# Nanobody design against the motility quorum-sensing regulator of Thermodesulfovibrio

Target: MATRKKPAPKKKPHYDLCKFKNLFSNPGKRCITNTAFKGAGELGYMDEDEITDVIEKLSNKNFYKSMPSDRFPELWQDVYIFKDDENDIEIYIKIQIFENKAILVQFKEYKKEEI

Starting nanobody (numbered sequentially along the chain): QVQLVESGGGLVQAGGSLRLSCAASGSISNFEIMGWYRQAPGKQRELVAAILAGGIIMYADSVKGRFTLSRDNAKNTVYLQMNSLKPEDTAVYYCNVLDGGDYWGQGTQVTVSS

The two are predicted to dock like this:
């Protein structure tokens, strides 16, 4: 009996970011979780249009890591860090693509260690 | 805040069926996860079946083909239809909703006798 090891985090996106952005631009093909909405609200992003504006600005330069979900190891999740230089904050953005839907799983402040 | 009401557990002979229900208070249409976990005595809690954001349904390998997770049209209730039950399915079954917060039901006992 063989136990499959959980894959390690990787430095390469699992999902095509351009595909994600195209799907996310279509309200019928995006899903924003309540977790992501709450995080966005805490940062002052009060509606879907403001969240979508941030997603549209993402590029591969923002890629941070890809990791399997802890609860569902077969599901990869890609993490992007978006730097909002005007407000001196960094936004932790976790995404998935599934069955032609763009899923925004988390949208929250990325905490820096020290001042 | 979300309250979860579980029902449908009980004692059944091997080969039998049970249907579990989990009703959530309030609207949870944008949940990240909604589904069922189980914990047998002396074992860690494990996934049984879940509906994820975007509509994917995931099953543990041990129950695939025997259990069916479904959601009613109101979308605040999920059902776990458990067919071809085996003694190893004996556990406390917990409903879980991740929807901005992580909410767990109190659990319902399922006992499958040989």

All structures and binding changes here are computed predictions, unconfirmed by measurement.

## Variant 1

What happens when the nanobody's Gly54 changes to Ala, Asp99 to Arg and Gly100 to Asp? Gly54, in CDR2, grazes target Cys31, Lys101 and Ile103. In CDR3, Asp99 and the Gly100 backbone hydrogen-bond to target Asn34 and Thr35, respectively.

The combination is predicted to weaken binding greatly. No reliable complex emerges, and the loss cannot be assigned to one substitution.

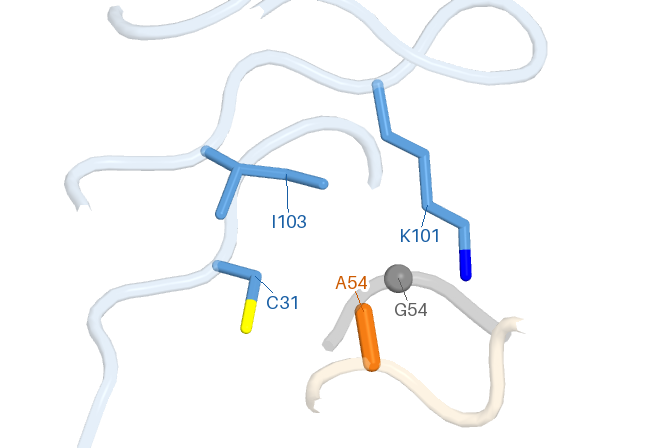
Gly54 to Ala beside target Cys31, Lys101 and Ile103, with the old side chain gray, the new one orange and target residues blue. The close-ups each come from a single predicted structure, whose polar contacts are dashed; a bond that most other predictions lack is treated as absent in the text.

## Variant 2

How do Asp99 to Met and Gly100 to Glu fare? These CDR3 neighbors supply the hydrogen bonds to target Asn34 and Thr35.

The variant comes out far behind in the prediction, with no dependable pose. Methionine cannot reproduce aspartate's hydrogen bonding, which may contribute.

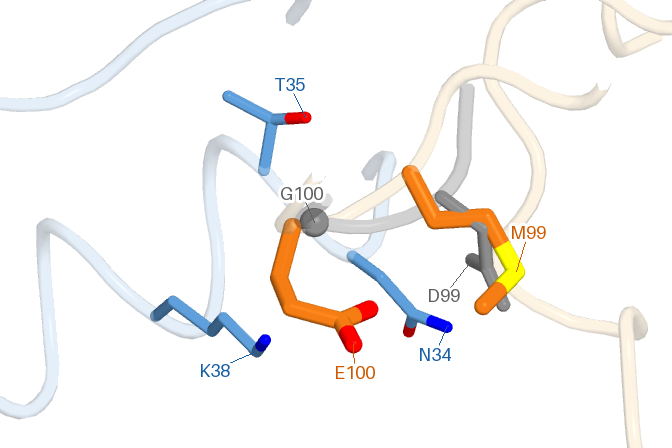
Asp99 to Met and Gly100 to Glu, overlaid on the earlier pose near target Asn34, Thr35 and Lys38.

## Variant 3

What about Gly54 to Lys with Asp99 to Arg? Gly54 lies lightly against target Cys31, Lys101 and Ile103, while Asp99 rests on and hydrogen-bonds to target Asn34.

Predicted binding diminishes sharply, and the nanobody's placement is uncertain. Both new side chains are long and positive, so crowding or repulsion near target Lys101 is possible.

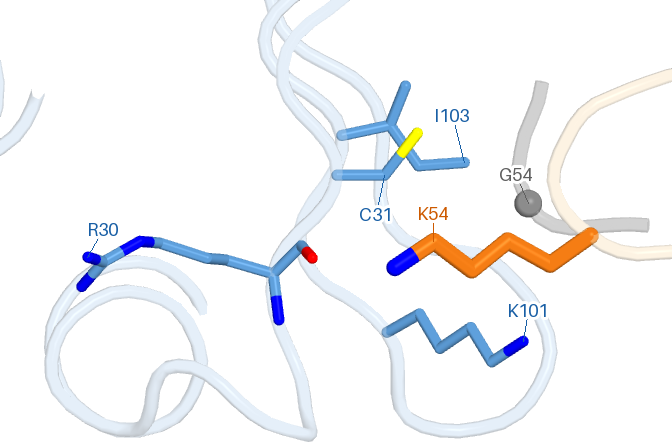
Gly54 to Lys, overlaid on the earlier pose near target Arg30, Cys31, Lys101 and Ile103.

## Variant 4

What follows from Glu32 to Ile and Ala50 to Trp? Glu32, in CDR1, hydrogen-bonds to target Thr35 and touches target Val105. Ala50, in CDR2, sits against target Phe72.

This pair is predicted to weaken binding severely, leaving no credible pose. Isoleucine gives up a polar contact, and tryptophan may be too large for alanine's space.

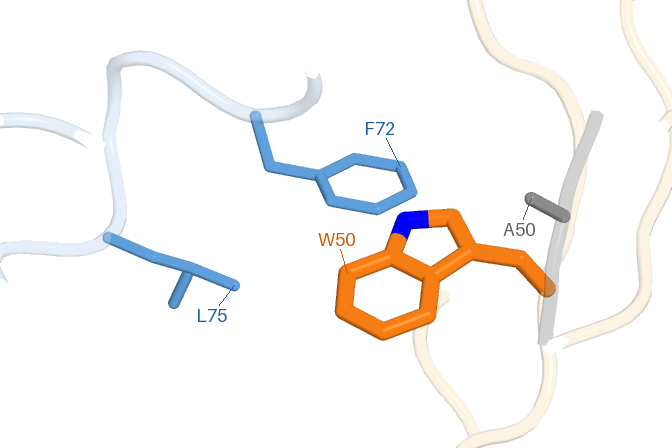
Ala50 to Trp beside target Phe72 and Leu75.

## Variant 5

How does the design respond to Ile56 to Lys and Gly100 to Ser? Ile56, in CDR2, leans on target Leu75 and Phe98, and the Gly100 backbone bonds to target Thr35.

The variant comes out ahead in the prediction and becomes the working design. Lys56 keeps the Phe98 contact, presumably through its hydrocarbon stem, but leaves Leu75. Ser100 retains the backbone bond. These contacts do not explain the gain.

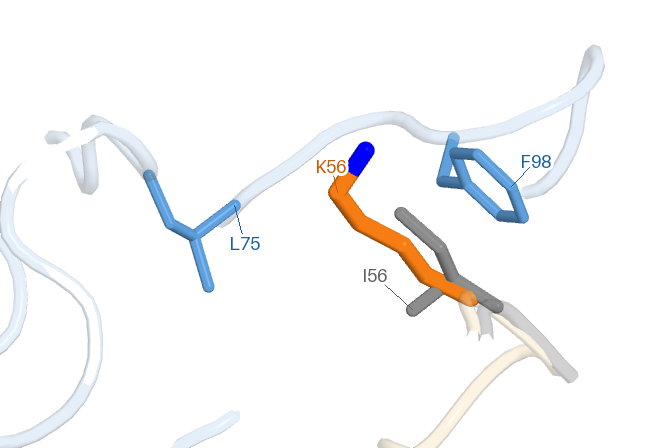
Ile56 to Lys beside target Leu75 and Phe98.

## Variant 6

What do Ser27 to Asn and Ile33 to Met do in CDR1? Ser27 brushes target Asn34, and Ile33 nestles against target Arg71 and Phe72.

Predicted binding is essentially unchanged, so the working design stays. Asn27 finds no consistent partner. Met33 touches the same residues as isoleucine, suggesting that either hydrophobic side chain fits.

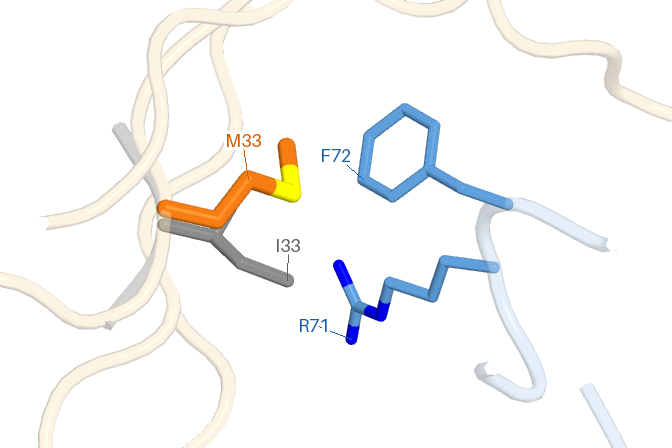
Ile33 to Met beside target Arg71 and Phe72.

## Variant 7

Where do Asn30 to Gly and Lys56 to Glu lead? Asn30, in CDR1, contacts target Thr33 and shares a backbone-to-backbone hydrogen bond with target Asn34. Lys56 lies on target Phe98.

They are predicted to diminish binding heavily, and no trustworthy pose remains. Either the extra loop flexibility from glycine or the charge reversal could be involved.

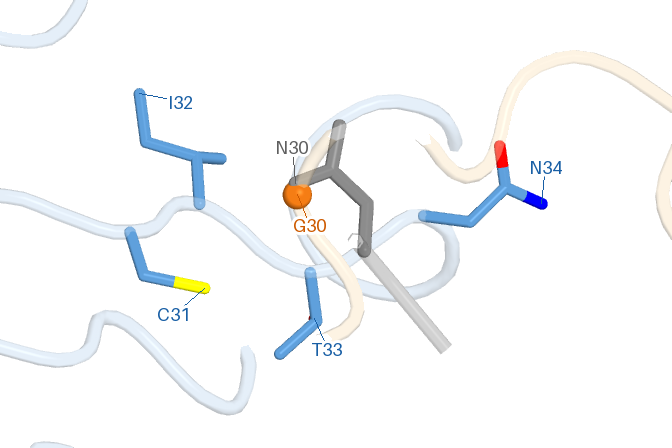
Asn30 to Gly beside target Cys31, Ile32, Thr33 and Asn34.

## Variant 8

What if Asn30 to Gly comes with Met58 to Arg? Asn30 meets target Thr33 and Asn34. Met58, in CDR2, lies against target Phe72 and Glu74 in the starting complex.

The prediction puts this variant far behind, without a settled pose. Arginine may suit the Phe72 ring less well than uncharged methionine, though its effect is not isolated.

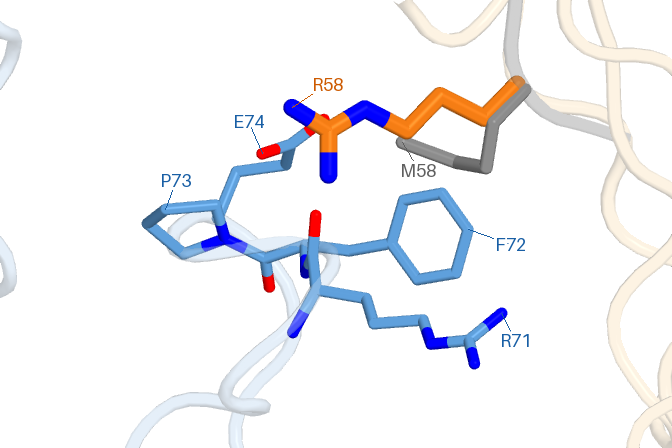
Met58 to Arg, overlaid on the earlier pose near target Arg71, Phe72, Pro73 and Glu74.

## Variant 9

What is the effect of Phe31 to Ile and Leu52 to Asn? Phe31, in CDR1, only skims target Asn34, while Leu52, in CDR2, presses on target Phe72.

Binding is predicted to weaken greatly, and the model cannot place the nanobody reliably. Polar asparagine probably covers an aromatic ring poorly, and losing Phe31 might also reshape CDR1.

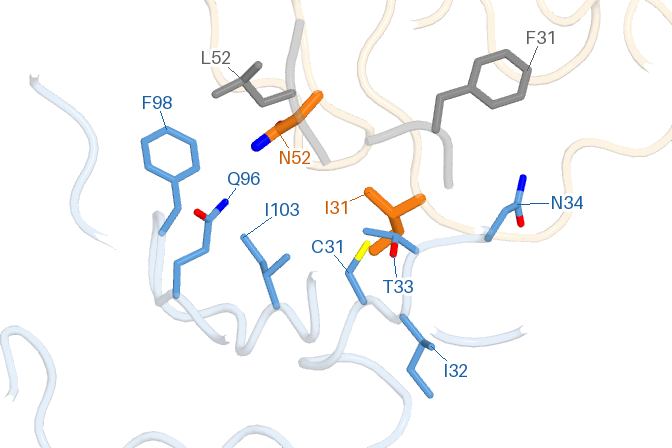
Leu52 to Asn and Phe31 to Ile, overlaid on the earlier pose near target Thr33, Asn34, Phe98 and Ile103.

## Variant 10

How do Ser27 to Asn, Asn30 to Gly and Leu98 to Glu work together? Ser27 grazes target Asn34, Asn30 touches target Thr33 and bonds to the Asn34 backbone, and CDR3's Leu98 just reaches target Arg71.

The trio is predicted to boost binding and becomes the working design. Glu98 forms a salt bridge with Arg71. Asn27 gains a backbone hydrogen bond to Asn34, and Gly30 keeps its own. Elsewhere, the nanobody's Ser100 adds a bond to target Thr35, while its Asp99 no longer packs against Asn34.

Charge pairing is a plausible source of the gain, since the other two substitutions brought no improvement in earlier combinations. They may nevertheless help each other here.

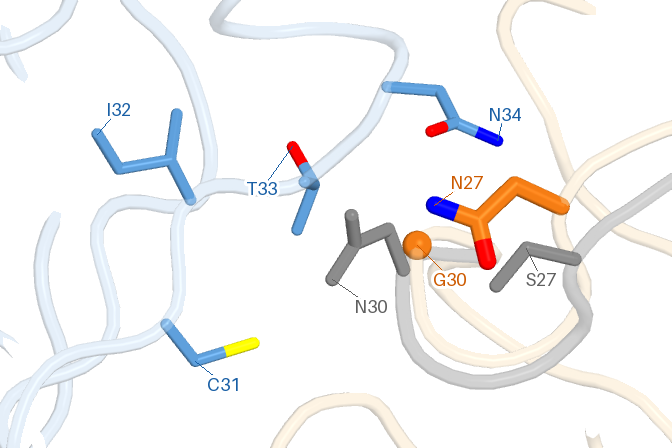
Asn30 to Gly and Ser27 to Asn beside target Cys31, Ile32, Thr33 and Asn34.

## Variant 11

What comes of Gly54 to Val and Asp102 to Trp? Gly54 lightly touches target Cys31, Phe98, Lys101 and Ile103. Asp102, in CDR3, forms a salt bridge with target Arg71.

A steep drop in binding is predicted, with no convincing pose. Tryptophan cannot make that salt bridge, and valine may crowd a spot sized for glycine.

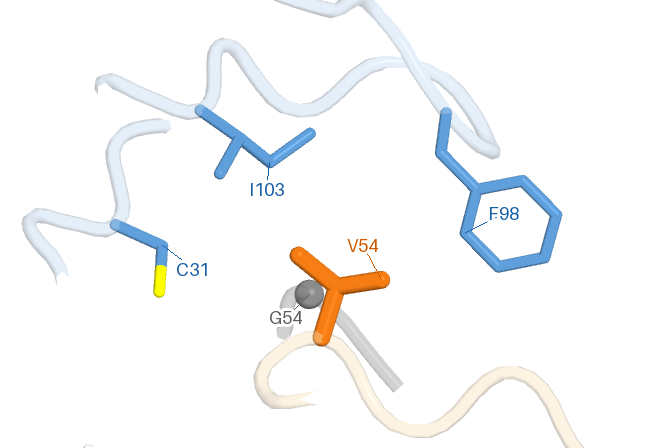
Gly54 to Val beside target Cys31, Phe98 and Ile103.

## Variant 12

How does Gly30 to Asn, a reversion, combine with Lys56 to Glu? Gly30 bonds to the backbone of target Asn34, and Lys56 rests on target Phe98.

This variant comes out behind in the prediction. Asn30 keeps the backbone bond and packs against Asn34, but the nanobody's Asn27 loses its bond there, perhaps through competition for space. Glu56 still touches Phe98, yet both variants carrying it fall behind, so its negative charge may be unwelcome near target Glu99.

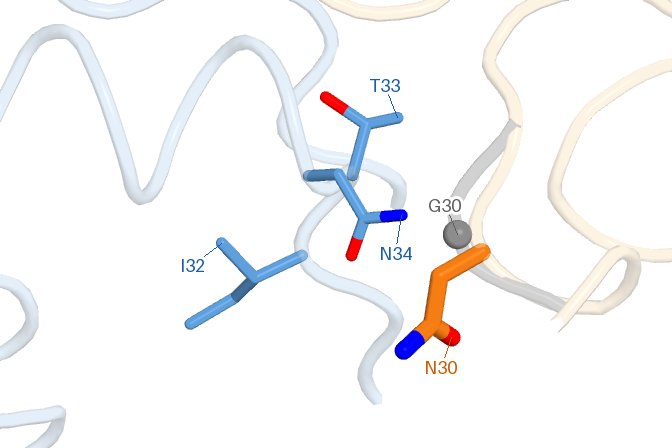
Gly30 to Asn beside target Ile32, Thr33 and Asn34.

## Variant 13

What happens in CDR2 with Ala53 to Ser and Met58 to Asn? Ala53 makes faint contact with target Cys31, Thr33 and Ile103, and Met58 lies on target Phe72.

The pair is predicted to diminish binding greatly, giving no reliable complex. Both substitutions put polar groups against largely nonpolar surfaces, a likely handicap.

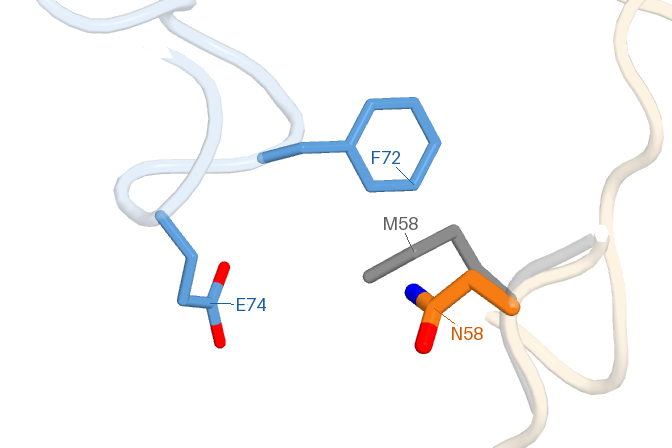
Met58 to Asn, overlaid on the earlier pose near target Phe72 and Glu74.

## Variant 14

How does CDR1 take Asn27 to Ser, Gly30 to Ser and Glu32 to Ala? Asn27 and Gly30 have backbone hydrogen bonds with target Asn34. Glu32 touches target Thr33 and bonds to target Thr35.

The variant lands far behind in the prediction, its pose unresolved. Alanine removes Glu32's hydrogen-bonding group, and the serines may shift the loop.

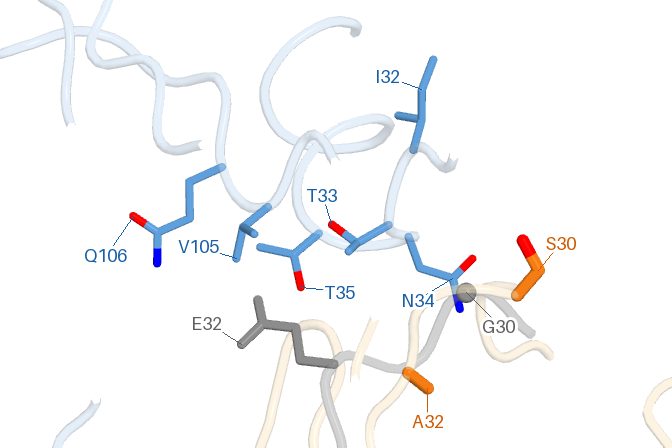
Glu32 to Ala and Gly30 to Ser, overlaid on the earlier pose near target Thr33, Asn34, Thr35 and Val105.

## Variant 15

What about Gly30 to Ser, Phe31 to Leu and Glu32 to Thr? Gly30 bonds to target Asn34, Phe31 grazes it, and Glu32 engages target Thr33 and Thr35.

Predicted binding weakens sharply, with no dependable pose. Threonine may lack glutamate's reach. Every replacement of Glu32 accompanies a large loss, though none is tested alone.

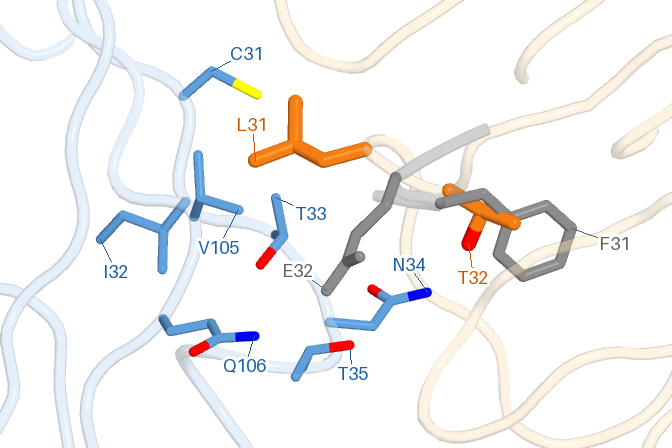
Glu32 to Thr and Phe31 to Leu, overlaid on the earlier pose near target Thr33, Asn34, Thr35 and Val105.

## Variant 16

What results from Ala53 to Ile and Ser100 to Gly? Ala53 scarcely reaches target Cys31, Thr33 and Ile103. Ser100 hydrogen-bonds to target Thr35 through backbone and side chain.

These substitutions are predicted to strengthen binding and are carried forward. Ile53 packs against all three residues, whereas Gly100 only brushes target Thr35 and Gln106. The nanobody's Glu32 gains a hydrogen bond to target Gln77, its Gly54 backbone bonds to target Lys101, and its Leu52 reaches target Phe98. Its Asp99 loses the bond to target Asn34. Filling a nonpolar gap with isoleucine plausibly outweighs the lost bonds, though the substitutions are not tested separately.

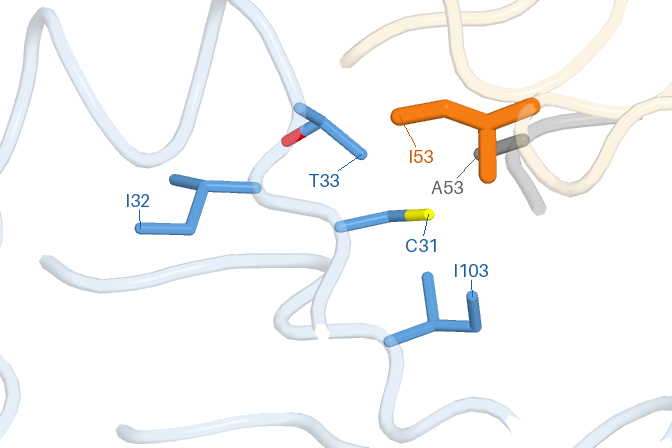
Ala53 to Ile beside target Cys31, Ile32, Thr33 and Ile103.

## The overall best design

Variant 16 comes out far ahead of the start in the prediction, with a confidently modelled interface. It carries Ser27 to Asn, Asn30 to Gly, Ala53 to Ile, Ile56 to Lys and Leu98 to Glu.

Final nanobody: QVQLVESGGGLVQAGGSLRLSCAASGNISGFEIMGWYRQAPGKQRELVAAILIGGKIMYADSVKGRFTLSRDNAKNTVYLQMNSLKPEDTAVYYCNVEDGGDYWGQGTQVTVSS

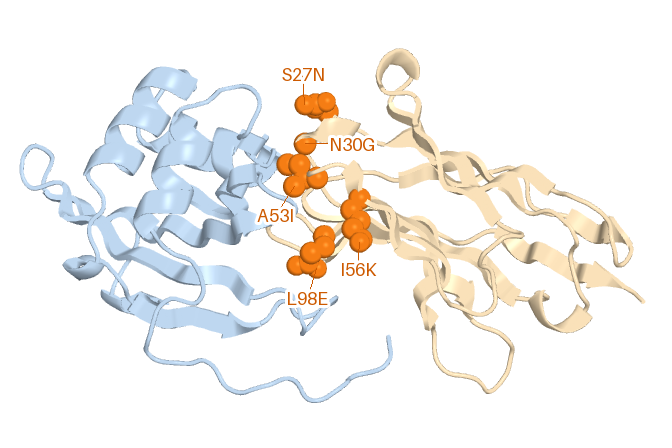
The whole final complex, with the target pale blue, the nanobody pale orange and side chains differing from the start as orange spheres.

## What this target wants

The predictions favor acidic and polar partners for target Arg71: salt bridges from the nanobody's Glu98 and Asp102, and hydrogen bonds from its Tyr37 and Asn96. They favor hydrophobic cover for target Phe72, supplied by the nanobody's Ile33, Leu47, Leu52 and Met58.

On the nanobody's CDR2, they favor bulkier, nonpolar Ile53 against target Cys31, Thr33 and Ile103, with Gly54 kept small. Lys56 lies on target Phe98 and, in the final model, forms a salt bridge with target Glu99. The nanobody's Asn27 and Gly30 hold target Asn34 through backbone bonds, while its Glu32 and Asp99 hydrogen-bond to target Gln77 and the Thr35 backbone, respectively.

The predictions disfavor combinations that enlarge the nanobody's Ala50 or Gly54, make its Leu52 or Met58 polar, put an acid at position 56, or replace its Phe31, Glu32, Asp99 or Asp102. Because substitutions always come in groups, each individual preference remains an inference.